The starting design is a nanobody (VHH) that sits against a secreted salivary protein from Monoculicoides, mainly through its CDR2 and CDR3 loops. All structures and outcomes here are computed, and none has been confirmed by experiment.

Target sequence: MSKILLCFTLLCLFYLTNGQRANCKICKLDGKCLVPDKNGNLLAKSDVNFAWSFTVFDRIQSMKDNKIYNLCGLNNNKIGLFTAEKYEGADCEWKLSGMENQLFAIKNVQYKTYINVDEGQQAPELKGTVDQWKVQC

Starting nanobody: EVQLVESGGGLVQPGRSLTLSCAASGFTSSKIAMGWYRQAPGKQRELVAAIRGGRTYYADSVKGRFTISRDNAKNSIYLQMNSLRPEDTALYYCARGPPGADIPFGAYWGQGTQVTVSS

Numbering is sequential along each chain, with no antibody scheme. In CDR3, Asp102 hydrogen-bonds to target Thr55 and forms a salt bridge with target Arg59, while the Gly100 backbone bonds to target Gln61. In CDR2, Arg55 and Tyr57 rest against target Phe57, and Arg52 and Arg55 pair with target Glu88 and Glu93, respectively.

## Asp102Lys

If the binder carries Asp102Lys, does its predicted binding get stronger? No, it weakens greatly. Besides its polar bonds, the aspartate lies against target Thr55, Phe57 and Arg59. Lysine reverses the charge beside Arg59, plausibly turning attraction into repulsion, though this candidate cannot be placed reliably on the target.

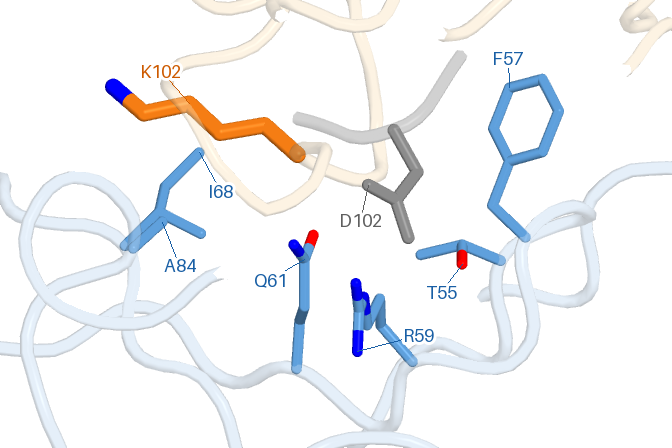
Asp102Lys is shown with the old side chain in gray, the new one in orange, and target residues including Thr55, Phe57 and Arg59 in blue. Only one of the repeated predictions is pictured each time, with dashes for its possible hydrogen bonds; the text counts only contacts that most of the models share.

## Asp102Ser

Is the binder expected to bind better or worse after Asp102Ser? Worse, apparently. Serine can hydrogen-bond but has no charge to offer target Arg59. That loss is a likely cause, although the new pose is uncertain.

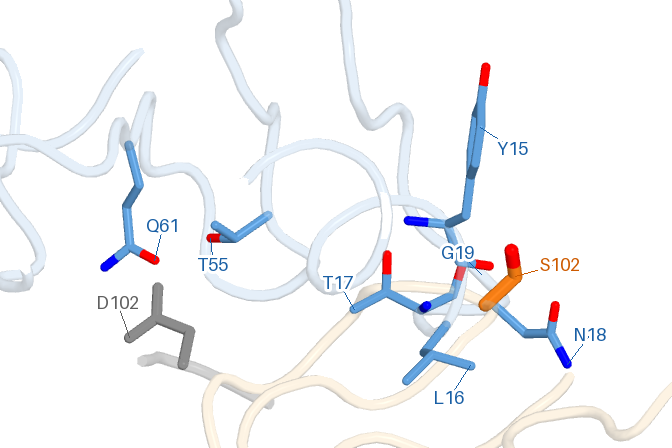
Asp102Ser is laid onto the earlier design's pose, with target Thr17, Asn18, Thr55 and Gln61.

## Ile103Trp

Does predicted binding get worse or better with Ile103Trp? Worse, most likely. The CDR3 isoleucine nestles against target Thr17, Gln20 and Val56. Tryptophan may be too bulky there, but no dependable pose emerges to show it.

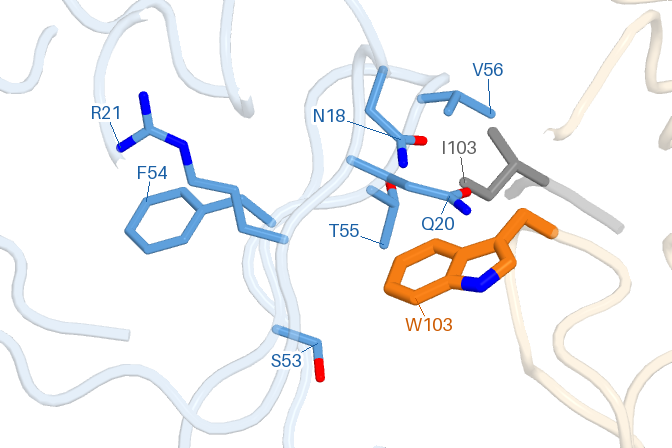
Ile103Trp is shown with target Gln20, Thr55 and Val56.

## Asp102Ile

What does Asp102Ile do to predicted binding strength? It decreases it. Isoleucine's side chain can neither hydrogen-bond to target Thr55 nor pair with target Arg59, which probably matters, though its own contacts remain unclear.

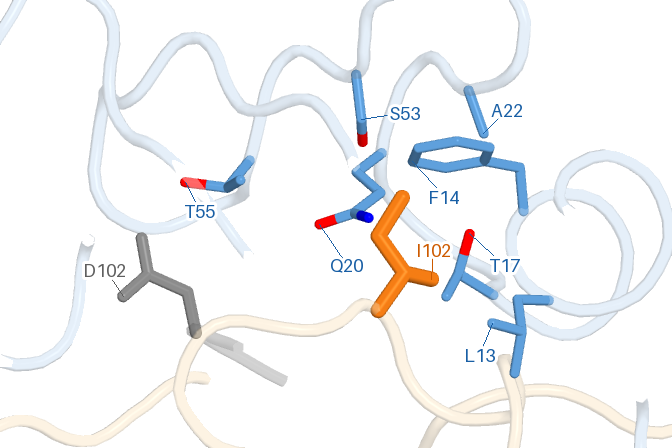
Asp102Ile is laid onto the earlier design's pose, with target Gln20, Ser53 and Thr55.

## Asp102Asn

With Asp102Asn, does modelled binding get stronger? No, it weakens instead. Asparagine keeps roughly the aspartate's shape and can still hydrogen-bond, but it is neutral. This suggests that the charge facing target Arg59 counts, although the candidate's placement is unreliable.

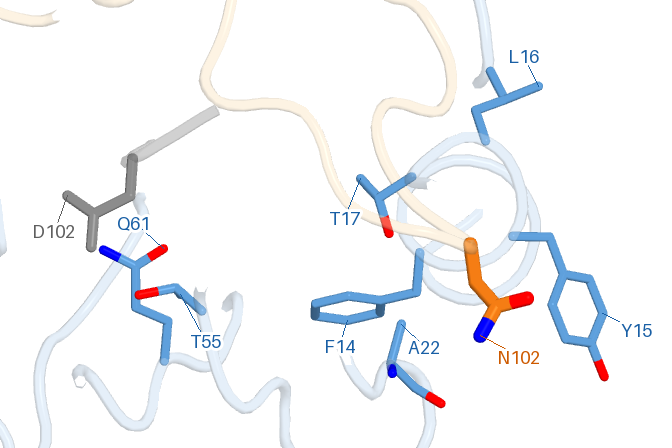
Asp102Asn is laid onto the earlier design's pose, with target Thr17, Thr55 and Gln61.

## Asp102Leu

Does the binder bind better or worse after Asp102Leu? Worse, by prediction, and with no trustworthy pose. Leucine branches like aspartate but is nonpolar, so hydrophobic bulk seems a poor substitute for the bonds to target Thr55 and Arg59.

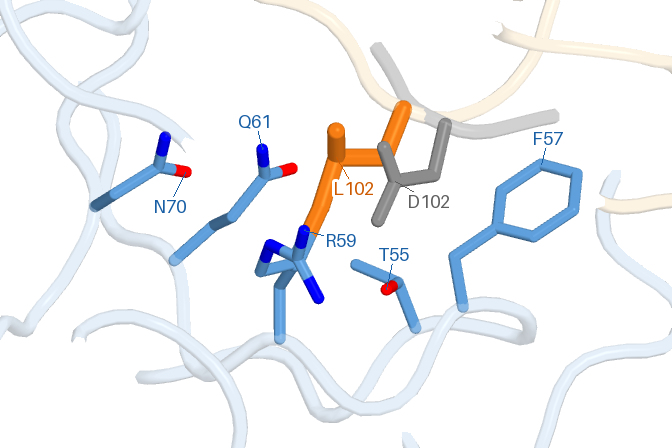
Asp102Leu is shown with target Thr55, Phe57 and Arg59.

## Gly100Leu

Is computed binding worse or better with Gly100Leu? Worse, most likely. Glycine allows backbone shapes that other residues resist, and its bond to target Gln61 may depend on one. The leucine's position is too uncertain to tell. The starting nanobody remains the working design.

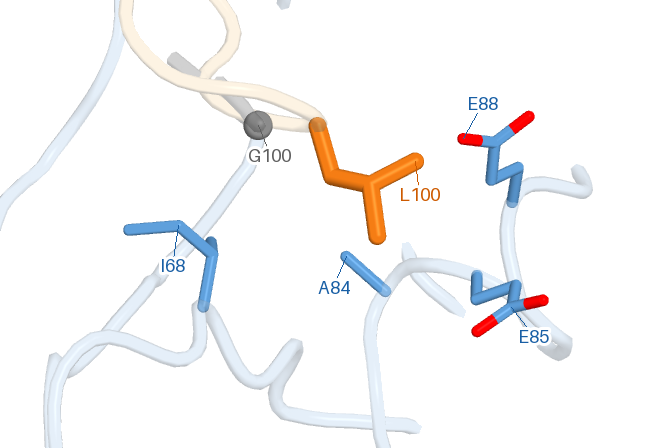
Gly100Leu is shown with target Ile68, Ala84, Glu85 and Glu88.

## Gly97Ala

How does Gly97Ala affect binding strength? Predicted strength increases, and this candidate becomes the working design. Neither residue, at the base of CDR3, keeps steady contact with the target, but the pose shifts. Binder Leu47, Ala50 and Ala101 now meet target Val56, Phe57 and Ile68, respectively. Binder Tyr57 leaves target Phe57, and binder Ile103 leaves target Val56. The added methyl group may act indirectly, by restricting the loop's shape.

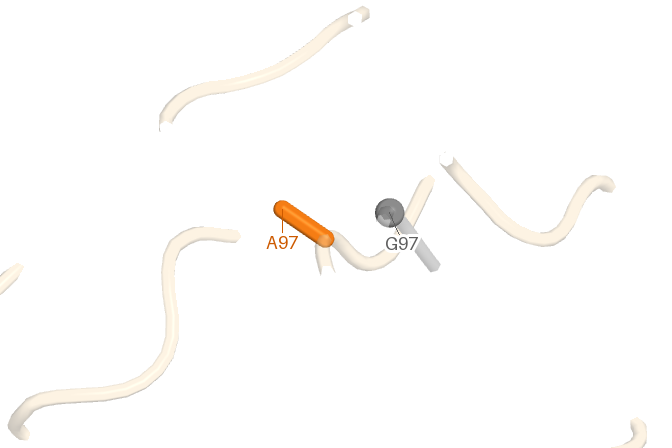
Gly97Ala is shown with no target residue near enough to draw.

## Ile103Phe

If the working design carries Ile103Phe, does predicted binding get stronger? Yes, and the mutation is carried forward alongside Gly97Ala. In the shifted pose, isoleucine only grazes target Gln20, whereas phenylalanine's backbone hydrogen-bonds to the backbone of target Val56. Binder Tyr57 returns to target Phe57, and binder Phe105 reaches target Ser62 and Met63, although binder Arg52 loses its salt bridge to target Glu88. The ring may help by changing how the loop settles.

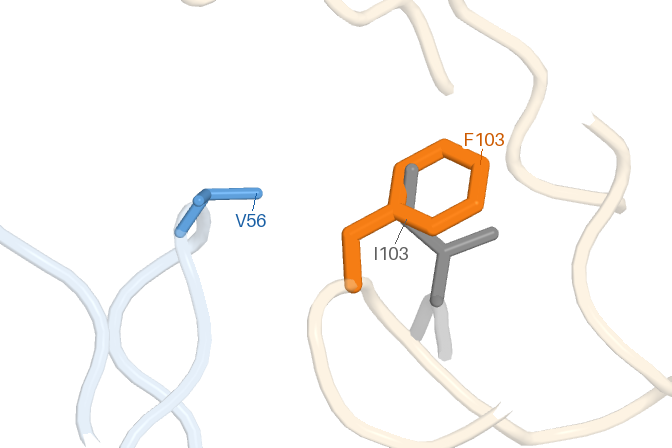
Ile103Phe is shown with target Val56.

## Tyr57Phe

Does the binder bind better or worse after Tyr57Phe? Neither, as binding is predicted to be similar. Both rings at this CDR2 position lie against target Val56 and Phe57, so the hydroxyl appears to add little. The working design keeps tyrosine.

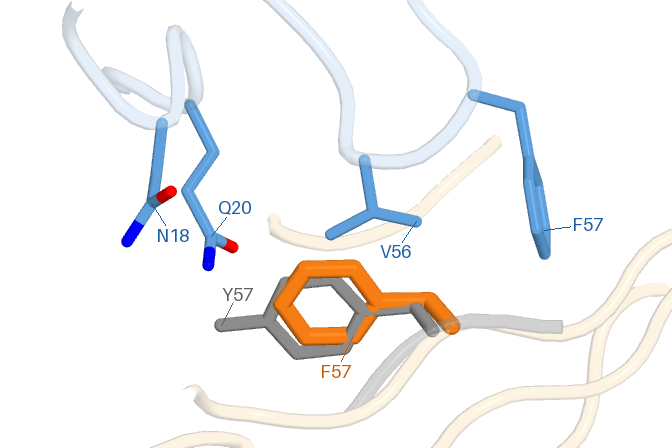
Binder Tyr57Phe is shown with target Asn18, Gln20, Val56 and Phe57.

## Phe103Met

Does modelled binding get worse or better with Phe103Met? Worse, most likely. Methionine keeps the backbone hydrogen bond with target Val56, so the contacts do not explain the decline. Phenylalanine stays.

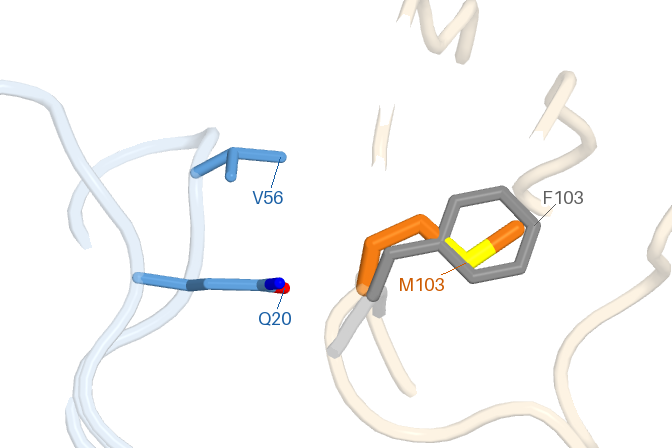
Phe103Met is shown with target Gln20 and Val56.

## Arg55Gln

What is the impact of Arg55Gln on binding strength? It is predicted to decrease. The CDR2 arginine leans on target Phe57, close to the like charge of target Arg59. Glutamine keeps the Phe57 contact and removes that charge, and binder Arg52 pairs again with target Glu88. These changes look favorable, which leaves the result unexplained.

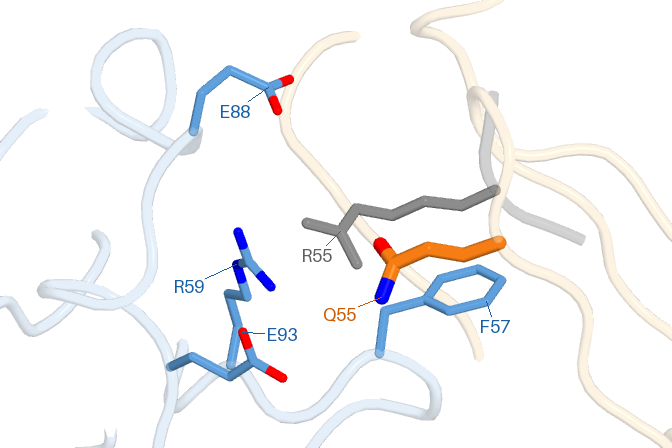
Arg55Gln is shown with target Phe57, Arg59, Glu88 and Glu93.

## Arg55His

If the binder carries Arg55His, is binding expected to strengthen? No, it should weaken instead. Histidine still touches target Phe57 and adds a hydrogen bond to target Glu88. Binder Asp102 and Phe103 gain packing against target Gln61 and Val56, respectively, while binder Tyr57 bonds to target Gln20 but leaves target Phe57. Since glutamine also fares worse without that loss, arginine's length or charge may help in a way the contacts do not reveal.

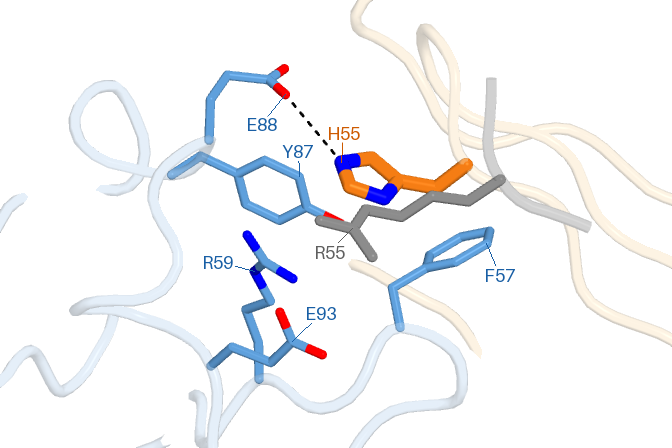
Arg55His is shown with target Phe57, Arg59, Tyr87 and Glu88.

## Pro104His

Is predicted binding better or worse after Pro104His? Worse, apparently. The CDR3 proline sits against target Gln20 and Ala22, and histidine keeps only Ala22. Binder Asp102 loses its bond to target Thr55, and target Phe57 exchanges contact with binder Tyr57 for binder Ala33. Binder Arg52 leaves target Tyr87 to pair with Glu88, near the like charge of Arg59. Proline's rigidity may be what holds the loop in place.

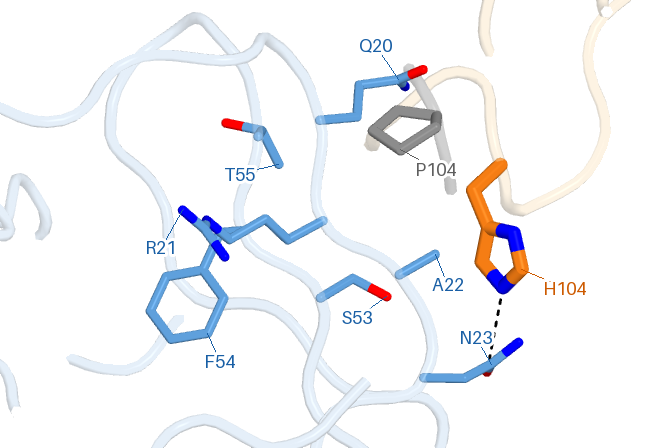
Pro104His is shown with target Gln20, Ala22 and Thr55.

## Phe105Trp

Does computed binding get worse or better with Phe105Trp? Far worse, most likely. Like the CDR3 phenylalanine, tryptophan covers target Ser53, Gln61, Ser62, Met63 and Ile68, and it adds a hydrogen bond to Gln61. Elsewhere, binder Asp102 loses its bond to target Tyr87, and binder Arg52 again trades Tyr87 for Glu88, near Arg59. Binder Arg55 moves away from target Arg59 and bonds to the backbone of target Phe57. The larger ring may unsettle the wider interface, but the contacts do not clearly account for so large a drop.

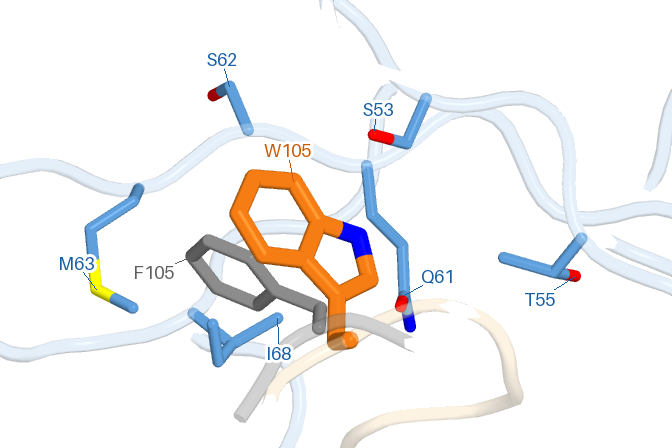
Phe105Trp is shown with target Ser53, Gln61, Ser62, Met63 and Ile68.

## What the predictions favor

The best design overall carries Gly97Ala and Ile103Phe. It is predicted to bind far better than the starting nanobody, with moderate confidence in the modelled interface.

Final nanobody: EVQLVESGGGLVQPGRSLTLSCAASGFTSSKIAMGWYRQAPGKQRELVAAIRGGRTYYADSVKGRFTISRDNAKNSIYLQMNSLRPEDTALYYCARAPPGADFPFGAYWGQGTQVTVSS

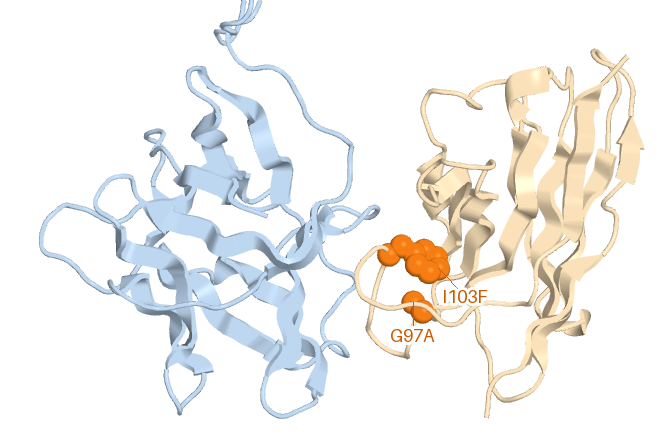
The whole final complex shows the target in pale blue, the binder in pale orange, and the Gly97Ala and Ile103Phe side chains as orange spheres.

The predictions favor a binder that covers target Val56 and Phe57, using framework Leu47 and CDR2 Ala50, Arg52, Arg55 and Tyr57. Either tyrosine or phenylalanine serves at binder position 57. At 55, arginine is preferred to glutamine or histidine, despite the positive charge nearby.

In CDR3, they favor alanine at 97, glycine at 100 and proline at 104, probably for loop shape. Phenylalanine suits both 103, whose backbone bonds to target Val56, and 105, whose ring covers the strand surface around target Met63 and Ile68. Aspartate outperforms every replacement tried at 102, though those comparisons come from the starting design. In the final pose it hydrogen-bonds to target Thr55, Tyr87 and, through its backbone, Gln61, without the Arg59 salt bridge.

The predictions argue most strongly against lysine at 102 and tryptophan at 105. They also discourage judging a mutation by an added polar contact, since candidates that restore the salt bridge from binder Arg52 to target Glu88 still fare worse.